# Shaping a minibinder for ribosome-binding factor A

The target is ribosome-binding factor A from Gemmatimonadota: MAREHLRTQRVSQLLKEEISRLLQREVKDARIGMVTLTAVKVSPDLKHATVYVQAAGDDQRKAEALRGLASAAGFIRSRLGRELRIRRTPELRFVIDHTQERAARIRKLLAEVDAPEEAPEGGDGE

The starting binder has 67 residues: SKRLKSLLKELHEFRRKTRRIFLGVDDDDDDDDDDEVEGLGGDDRIYFRNMMNFYRTVKKRILKLMQ

Structure prediction before any mutation:
């Protein structure tokens, strides 16, 4: 059990490094745009990997990025199998990481709570 | 207040989802030792620590406002 966690953790790190390189250097799909991998989670049997990406833009731009990534997934997987000496090359599923957007929403909500809630109803006696 | 309690729930969800992505765990123990995370590489560790610093800073502010 501990040995399997170390193996999947190491594979996840290798996949993140290599997928990032391939996306930056070799995948030429305009739909993808600027993306940053934040994490890769691989199943213990190495059959599947979830690749978390941060992508700029609204929901439509993010959907386009995911379509570009999905279209490139076969090429990326093929290159990973060739370049990495791992027992099995997982199928890739790309998912948007919303962490930064959640942080921004929380900042906005906190600012609204710190602002005066009431209209200045009683301050205009002049 | 109701708004502050709702915001605290949003903050706890932020922590839980961030930990799921980076650590592969699905717990929400409120532990200030999140900065010391084994198994993350250098850039990932810095990024995760920055997210947990954000969490702690906002949490302290919310709790102070709730007093």
């Amino acid at each position: 059990m501990a040995r399997e966690h170390l193996r999947t953790q190491r594979v996840s790190q290798l996949l993140k490094e290599e997928i990032s390189r391939l996306l930056q250097r070799e995948v030429k799909d305009a739909r993808i745009g600027m993306v940053t991998l934040t994490a890769v989670k691989v199943s213990p049997d190495l059959k599947h990997a979830t690749v978390y990406v941060q992508a700029a833009g609204d929901d439509q731009r993010k959907a386009e990025a995911l379509r570009g990534l999905a279209s490139a997934a076969g090429f990326i997987r093929s290159r990973l199998g060739r370049e990495l000496r791992i027992r099995r090359t997982p199928e890739l599923r790309f998912v948007i990481d919303h962490t930064q957007e959640r942080a921004a929403r929380i900042r906005k909500l906190l600012a609204e709570v710190d602002a005066p809630e009431e209209a200045p109803e009683g301050g205009d006696g002049e | 207040s109701k708004r502050l309690k709702s915001l605290l729930k949003e903050l706890h969800e932020f922590r839980r989802k961030t930990r799921r992505i980076f650590l592969g765990v699905d717990d929400d123990d409120d532990d200030d030792d999140d900065d010391e995370v084994e198994g993350l590489g250098g850039d990932d560790r810095i990024y995760f620590r920055n997210m947990m610093n954000f969490y702690r800073t906002v949490k302290k502010r919310i709790l102070k406002l709730m007093q």

The binder's two helices, joined by an acidic loop, lie against a target helix running from about Thr99 to Asp114. They also reach target Lys16 and the strand residues Tyr52 and Gln54. All structures and binding effects here are computed, not measured.

Every substitution is in the binder, and each mutant is compared with the parent, the best design so far.

## 1. Gly24→Asp/Asp44→Ala/Tyr47→Asn/Ile62→Leu

In the second helix, Asp44 pairs with target Lys16, Tyr47 hydrogen-bonds to Gln54 and Gln100, and Ile62 grazes Leu110; Gly24 is a free loop residue. What does replacing them do?

Predicted binding hardly changes, and the parent stays. Ala44 and Asn47 only brush target Thr38, but binder Asp43 takes over the Lys16 salt bridge, which may compensate.

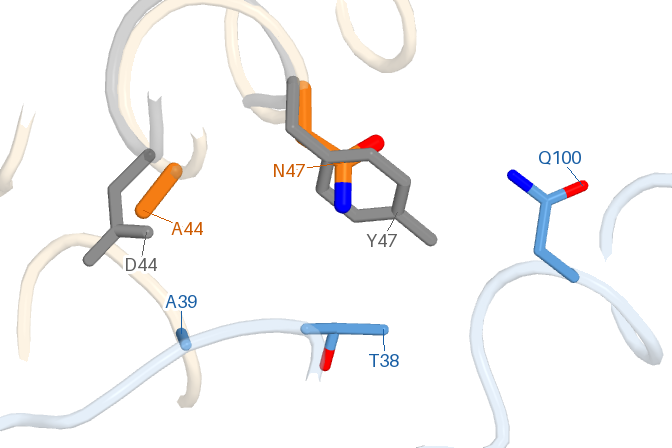
Tyr47→Asn and Asp44→Ala near Thr38, Ala39 and Gln100, with old side chains gray, new ones orange and target residues blue. In every panel, a dashed line is a polar contact in that particular model; the text counts only contacts that most of the models share.

## 2. Thr18→Ser/Ile21→Tyr

In the first helix, Thr18 grazes target Thr99 and Ile21 rests on Tyr52 and Asp97. How does this pair fare?

The mutant is a poorer predicted binder. Tyr21 leaves Asp97 but keeps Tyr52, adding a backbone hydrogen bond. Its ring may be too bulky here, though the contacts give no clear explanation.

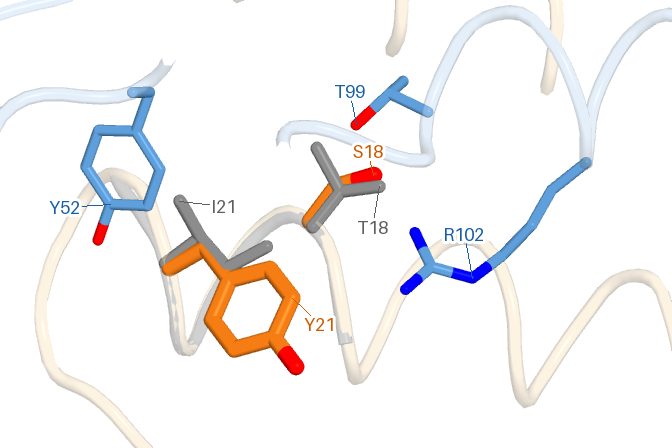
Ile21→Tyr and Thr18→Ser beside target Tyr52, Thr99 and Arg102.

## 3. Arg3→Met/Phe22→Gln/Asp44→Ser/Tyr47→Ser

Arg3 skims target Glu112 and Val113, Phe22 skims Thr38, Asp44 pairs with Lys16, and Tyr47 bonds to Gln54 and Gln100. What follows when all four change?

The modelled interface improves, and this mutant becomes the parent. Met3 packs against target Val113, Gln22 hydrogen-bonds with Thr38 and Lys41, and Ser44 with Lys16. Together these plausibly outweigh the contacts lost at position 47.

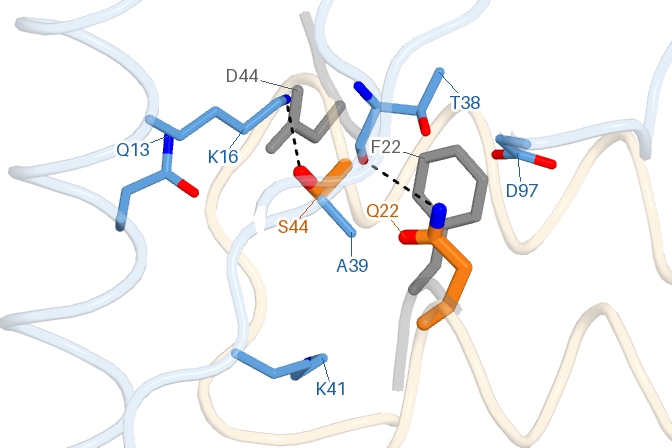
Phe22→Gln and Asp44→Ser with target Lys16, Thr38 and Lys41.

## 4. Met3→Tyr/Gln22→Glu/Glu38→Gln/Gln67→Met

Met3 covers target Val113 and Gln22 bonds with Thr38 and Lys41, while binder Glu38 and Gln67 have no regular partner. What is the effect?

The set is computed to be unfavorable. Tyr3 leaves Val113, and Glu22, whose side chain lacks glutamine's hydrogen-bond donor, loses Thr38. Whether either loss is responsible is unresolved.

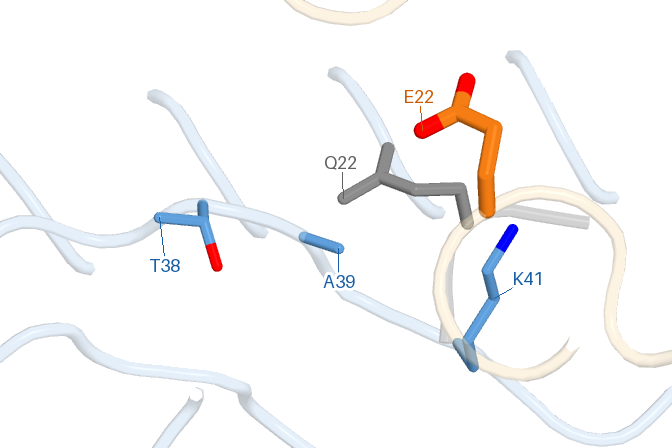
Gln22→Glu near target Thr38, Ala39 and Lys41.

## 5. Glu10→Ile/Glu38→Lys/Arg61→Tyr/Leu65→Ile

Glu10 and Arg61 form salt bridges with target Arg105 and Asp114. Leu65 grazes that helix's end, and binder Glu38 is free. How does the mutant compare?

It is a much poorer predicted binder, with no reliable placement on the target. Removing both charge pairs at once might be the cause.

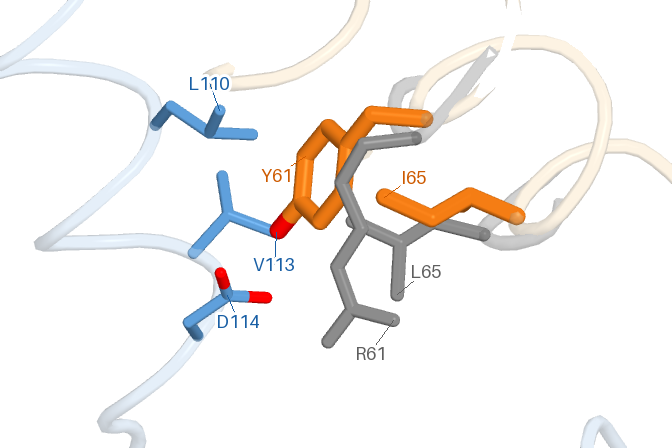
Arg61→Tyr and Leu65→Ile overlaid on the parent's pose, near target Leu110, Val113 and Asp114.

## 6. Ile21→Val/Leu40→Pro

Ile21 meets target Tyr52 and Asp97, and Leu40 in the loop brushes Gln9. What do valine and proline bring?

They are predicted to impair binding. Val21 keeps only Tyr52 and Pro40 makes no steady contact, although binder Thr18 now packs against Thr99. Valine's shorter reach or proline's rigidity could be responsible.

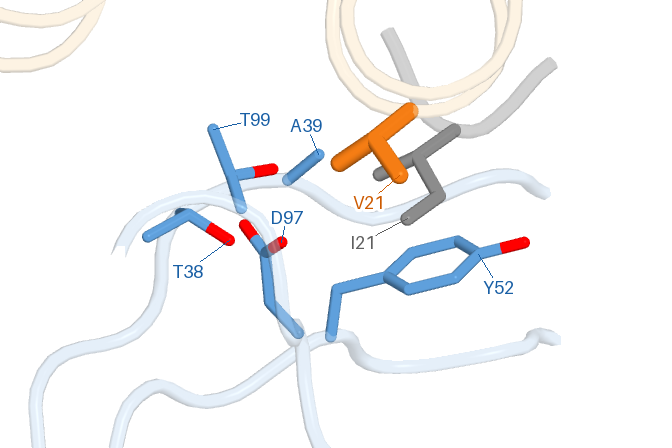
Ile21→Val beside target Tyr52, Asp97 and Thr99.

## 7. Leu11→Ile/Lys17→Phe/Gln22→Ile/Glu38→Tyr

Leu11 sits on target Ile106, Lys17 lies along the like-charged Arg102, Gln22 bonds with Thr38 and Lys41, and binder Glu38 is unengaged. What does a more hydrophobic set do?

The modelled interface deteriorates sharply, leaving no dependable pose. Isoleucine branches close to the backbone and may disturb the first helix, but four simultaneous substitutions obscure the cause.

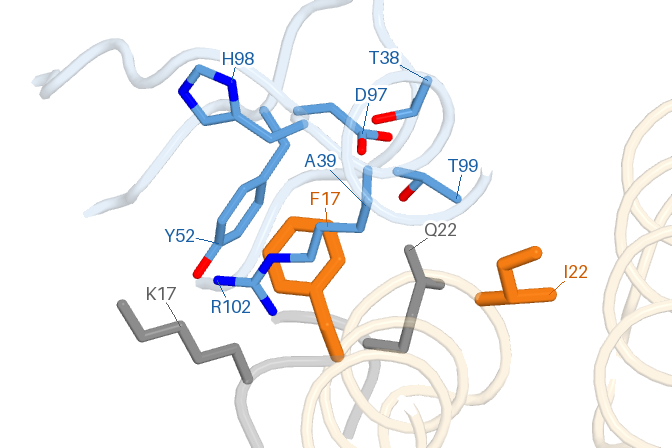
Lys17→Phe and Gln22→Ile with target Thr38, Tyr52 and Arg102.

## 8. Glu10→Lys/Gln22→Arg/Leu23→Ile/Phe54→Met

Glu10 pairs with target Arg105, Gln22 and Leu23 adjoin Lys41, and Phe54 spans Ala103, Ile106 and Arg107. How are these substitutions received?

They are computed to be highly unfavorable, and the pose becomes uncertain. New positive charges near target Arg105 and Lys41 could repel, and methionine lacks phenylalanine's broad face.

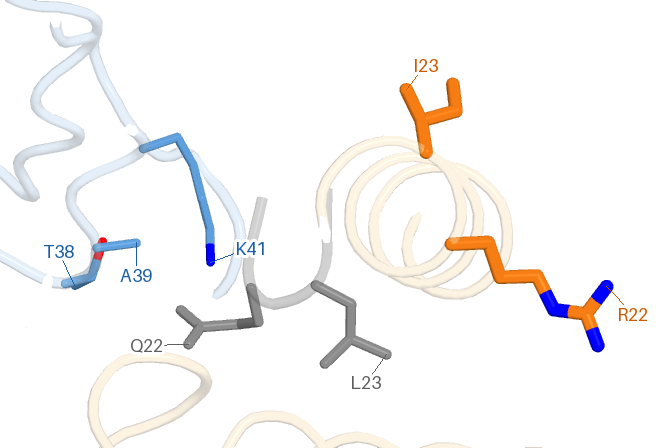
Gln22→Arg and Leu23→Ile overlaid on the parent's pose, near target Thr38, Ala39 and Lys41.

## 9. Leu4→Asn/Leu7→Ile/Glu10→Thr/Ile21→Leu

Along the first helix, Leu4 touches target Val113; Leu7 touches Ile106, Leu109 and Leu110; Glu10 meets Arg105; and Ile21 meets Tyr52 and Asp97. What if all are exchanged?

The combination is predicted to be very harmful, and no convincing complex emerges. Polar Asn4 seems ill suited to Val113, but its effect is not isolated.

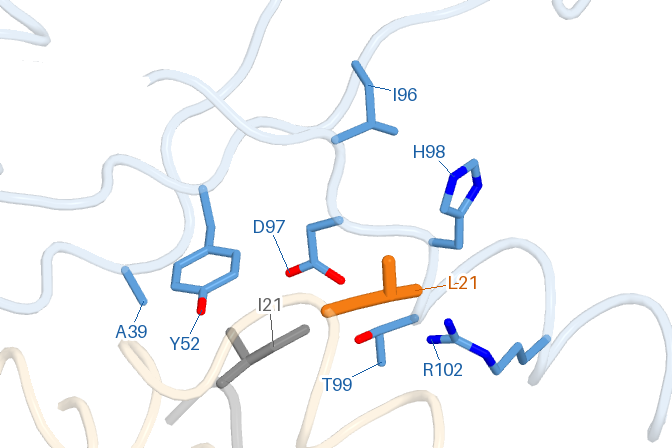
Ile21→Leu overlaid on the parent's pose, near target Tyr52 and Asp97.

## 10. Glu10→Gln/Glu38→Asp/Leu40→Ile/Gly41→Ala

Glu10 pairs with target Arg105. In the binder loop, Glu38 is free, while Leu40 and Gly41 graze target Gln9 and Gln13. What comes of these conservative swaps?

They are predicted to impair binding severely, with no trustworthy pose. One possibility is that the loop needs glycine's flexibility just before the second helix.

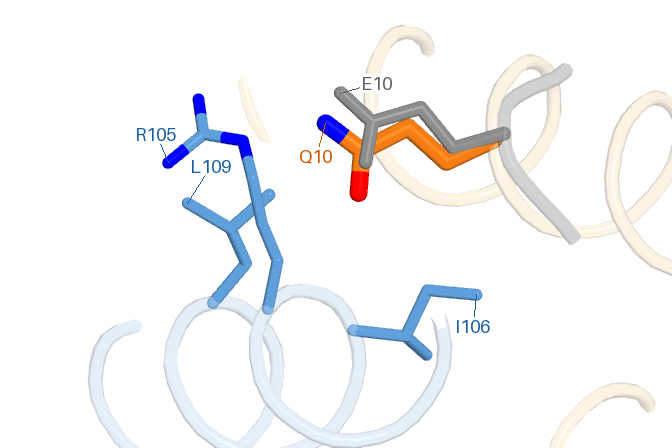
Glu10→Gln overlaid on the parent's pose, near target Arg105, Ile106 and Leu109.

## 11. Leu11→Gln/Gly41→Phe

Leu11 packs against target Ile106, and Gly41 lies lightly against Gln13. How do glutamine and phenylalanine compare?

This mutant is a far poorer predicted binder and cannot be placed with confidence. An amide may suit hydrophobic Ile106 badly, or the loop may again miss its glycine.

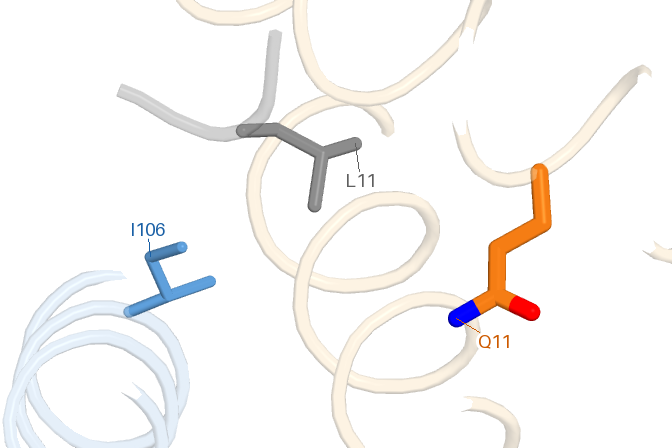
Leu11→Gln overlaid on the parent's pose, beside target Ile106.

## 12. Leu7→Ile/Lys17→Arg/Ile21→Gln/Met51→Ala

Leu7 covers target Ile106, Leu109 and Leu110, Lys17 flanks Arg102, Ile21 meets Tyr52 and Asp97, and Met51 rests on Thr99. Where does this set lead?

The modelled interface deteriorates. Gln21 gains hydrogen bonds to target Thr38 and Asp97, and Arg17 behaves like lysine. However, Ile7 retains only Leu109 and Ala51 scarcely reaches Thr99, so thinner packing is a likely reason.

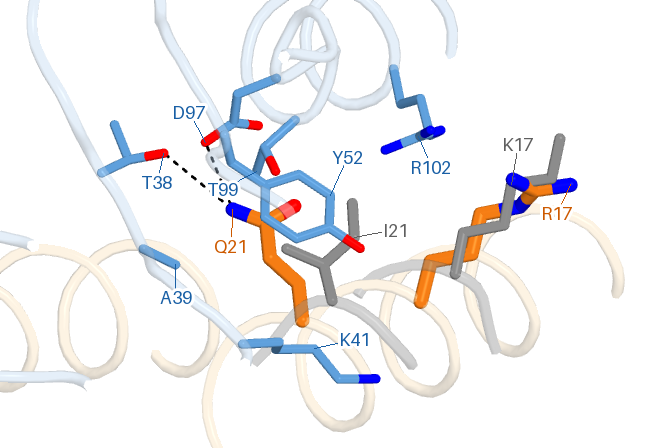
Ile21→Gln and Lys17→Arg with target Thr38, Tyr52, Asp97 and Arg102.

## 13. Phe14→Val/Gln22→Met/Leu23→Tyr/Val58→Ala

Phe14 spans target Thr99, Ala103 and Ile106, Gln22 bonds with Thr38 and Lys41, Leu23 grazes Lys41, and Val58 meets Leu110. What happens on replacing them?

The set is predicted to be harmless, and the parent stays. Val14 packs against target Thr99 and Arg102, while the other three make little or no contact. Binder Glu10 switches from Arg105 to Arg102 and Met51 gains Gln100, so rearrangement may offset the losses.

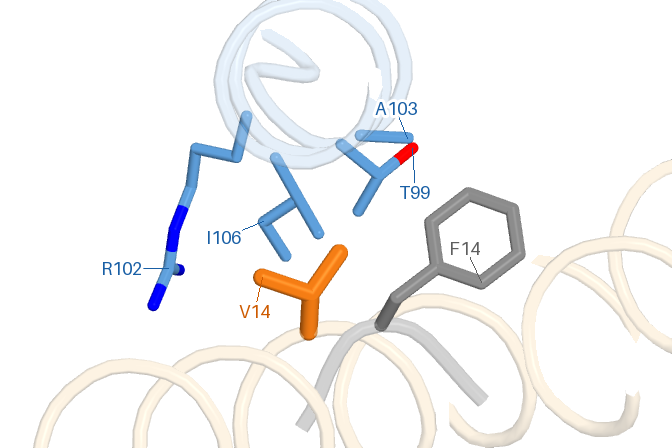
Phe14→Val facing target Thr99, Arg102, Ala103 and Ile106.

## 14. Leu7→Ile/Ser47→Tyr

Leu7 lies across target Ile106, Leu109 and Leu110, while Ser47 has no lasting contact. What does this pair do?

It is predicted to improve binding, giving a new parent. Ile7 keeps Leu109 and Leu110. Tyr47 packs against target Thr38 and Gln100 and hydrogen-bonds to the latter, while binder Ser44 and Phe48 also engage Thr38. The tyrosine probably helps by bridging strand and helix, although it is not tested alone.

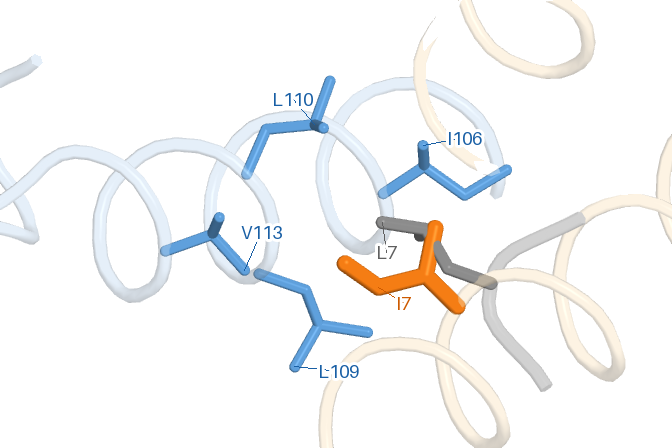
Leu7→Ile among target Ile106, Leu109, Leu110 and Val113.

## 15. Glu13→Gln/Phe14→Leu/Glu38→Asn/Ile62→Ala

Binder Glu13 is free and Glu38 grazes target His5. Phe14 covers Thr99, Arg102, Ala103 and Ile106, and Ile62 now packs against Leu110. How does this mutant fare?

It is a poorer predicted binder. Leu14 keeps the same partners, but Ala62 hardly reaches Leu110, and binder Lys17 stops packing against Arg102. Reduced packing may contribute, as may losing two acids near a basic target surface.

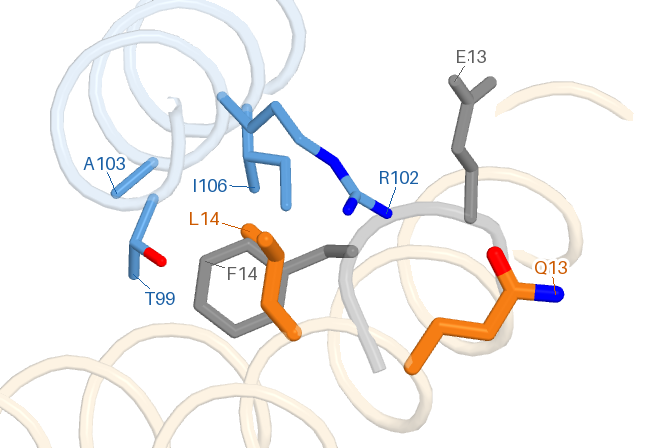
Phe14→Leu and Glu13→Gln with target Thr99, Arg102, Ala103 and Ile106.

## 16. Glu10→Gln/Glu13→Ile/Leu23→Glu/Glu36→Leu

Glu10 meets target Arg105 and Ile106, Leu23 brushes Lys41, Glu36 rests on Gln9, and binder Glu13 is free. What does shifting these charges do?

The result is computed to be neutral, so the parent stays. Gln10 keeps Ile106 without the salt bridge, and Leu36 leaves Gln9. The Arg105 pairing thus appears dispensable here, hinting that the loop substitutions mattered more in mutant 10.

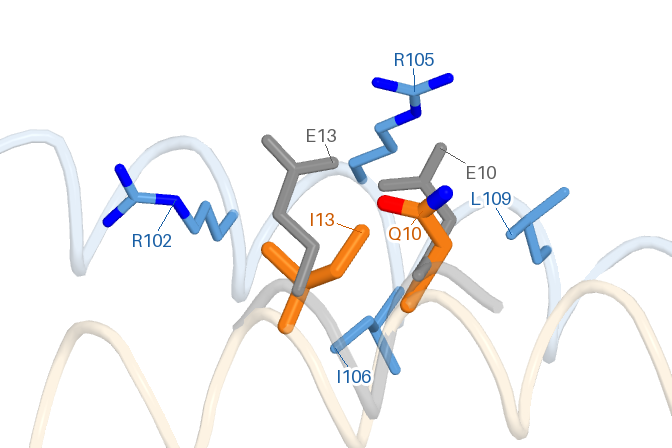
Glu10→Gln and Glu13→Ile near target Arg102, Arg105 and Ile106.

## 17. Glu10→Tyr/Leu40→Asp/Phe48→Gln/Met51→Ile

Glu10 pairs with target Arg105, Leu40 skims Gln9, Ala39 and Lys41, Phe48 packs against Thr38, and Met51 against Thr99 and Gln100. What is the outcome?

The set is predicted to be strongly harmful. Tyr10 packs against target Ile106 and Leu109, but Asp40 and Gln48 lose contact and Ile51 keeps only Thr99. Binder Ser44 also releases Thr38, suggesting that the second helix is less well anchored.

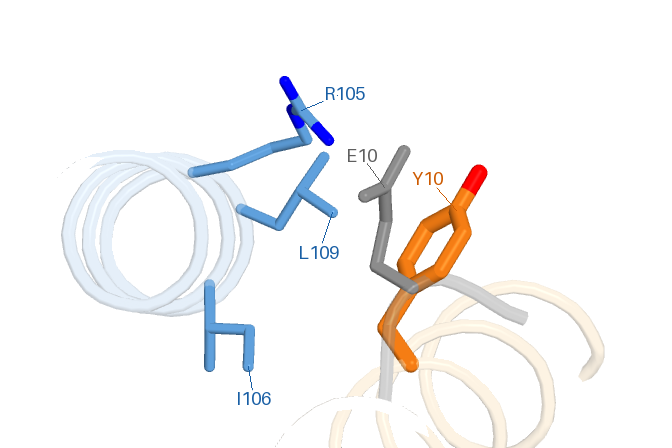
Glu10→Tyr beside target Arg105, Ile106 and Leu109.

## 18. Arg20→Ser/Ile21→Gln

Arg20 grazes target Lys41. Ile21 bonds to Lys41 through the backbone and packs against Tyr52 and Asp97. How does a small or neutral polar pair compare?

Predicted binding is about the same, and the parent stays. Gln21 still rests on target Tyr52 and hydrogen-bonds with it and Thr99. New backbone bonds from the binder loop may balance lost packing at Thr38 and Ile106.

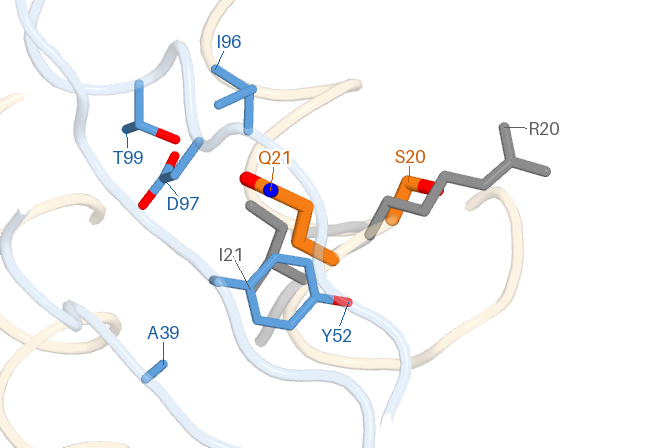
Ile21→Gln and Arg20→Ser with target Tyr52, Asp97 and Thr99.

## 19. Arg19→Lys/Gly39→Leu

Arg19 has no regular partner, and Gly39 in the loop skims target His5 and Gln9. What changes?

Very little: the pair is predicted to be harmless, and the parent stays. Lys19 remains free and Leu39 makes the same light contacts, so both positions seem peripheral.

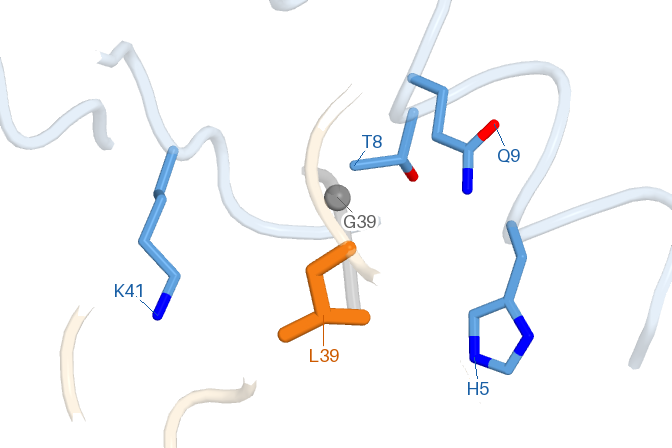
Gly39→Leu near target His5, Thr8, Gln9 and Lys41.

## What this target wants from a binder

The best design overall is mutant 14, which has a confidently modelled interface and is a better predicted binder than the start. It carries Arg3→Met/Leu7→Ile/Phe22→Gln/Asp44→Ser, with Tyr47 restored: SKMLKSILKELHEFRRKTRRIQLGVDDDDDDDDDDEVEGLGGDSRIYFRNMMNFYRTVKKRILKLMQ

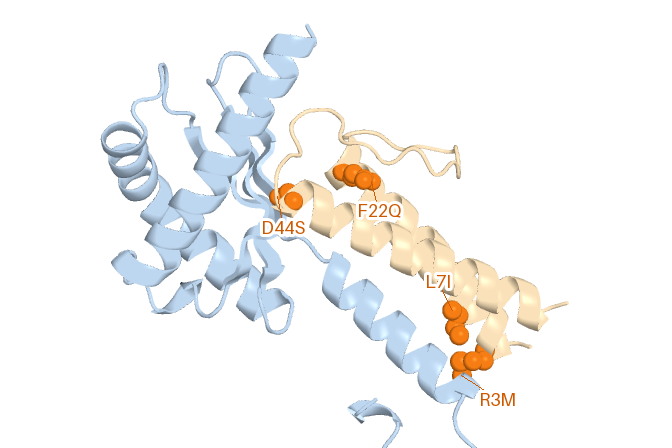
The final complex, with the target pale blue, the binder pale orange and side chains that differ from the start as orange spheres.

The predictions favor hydrophobic cover along the target helix. Binder Met3, Leu4 and Ile7 meet its Leu109 to Val113 stretch; Leu11, Phe14 and Phe54 surround its Ile106; and Val58 and Ile62 meet its Leu110. Binder Glu10 and Arg61 add salt bridges to target Arg105 and Asp114, though position 10 can accept glutamine.

Near the target's strands, the models favor aromatic Tyr47 and Phe48 against Thr38, the long Met51 against Thr99 and Gln100, and isoleucine or glutamine at position 21 against Tyr52. Binder Ser44 hydrogen-bonds to the Thr38 backbone, and Asp43 pairs with target Lys16.

Substitutions always come in groups here, so the cautions are tentative. The predictions argue against replacing binder Gly41, putting polar residues at positions 4, 11 or 48, shortening Met51, or placing a positive charge opposite target Arg105.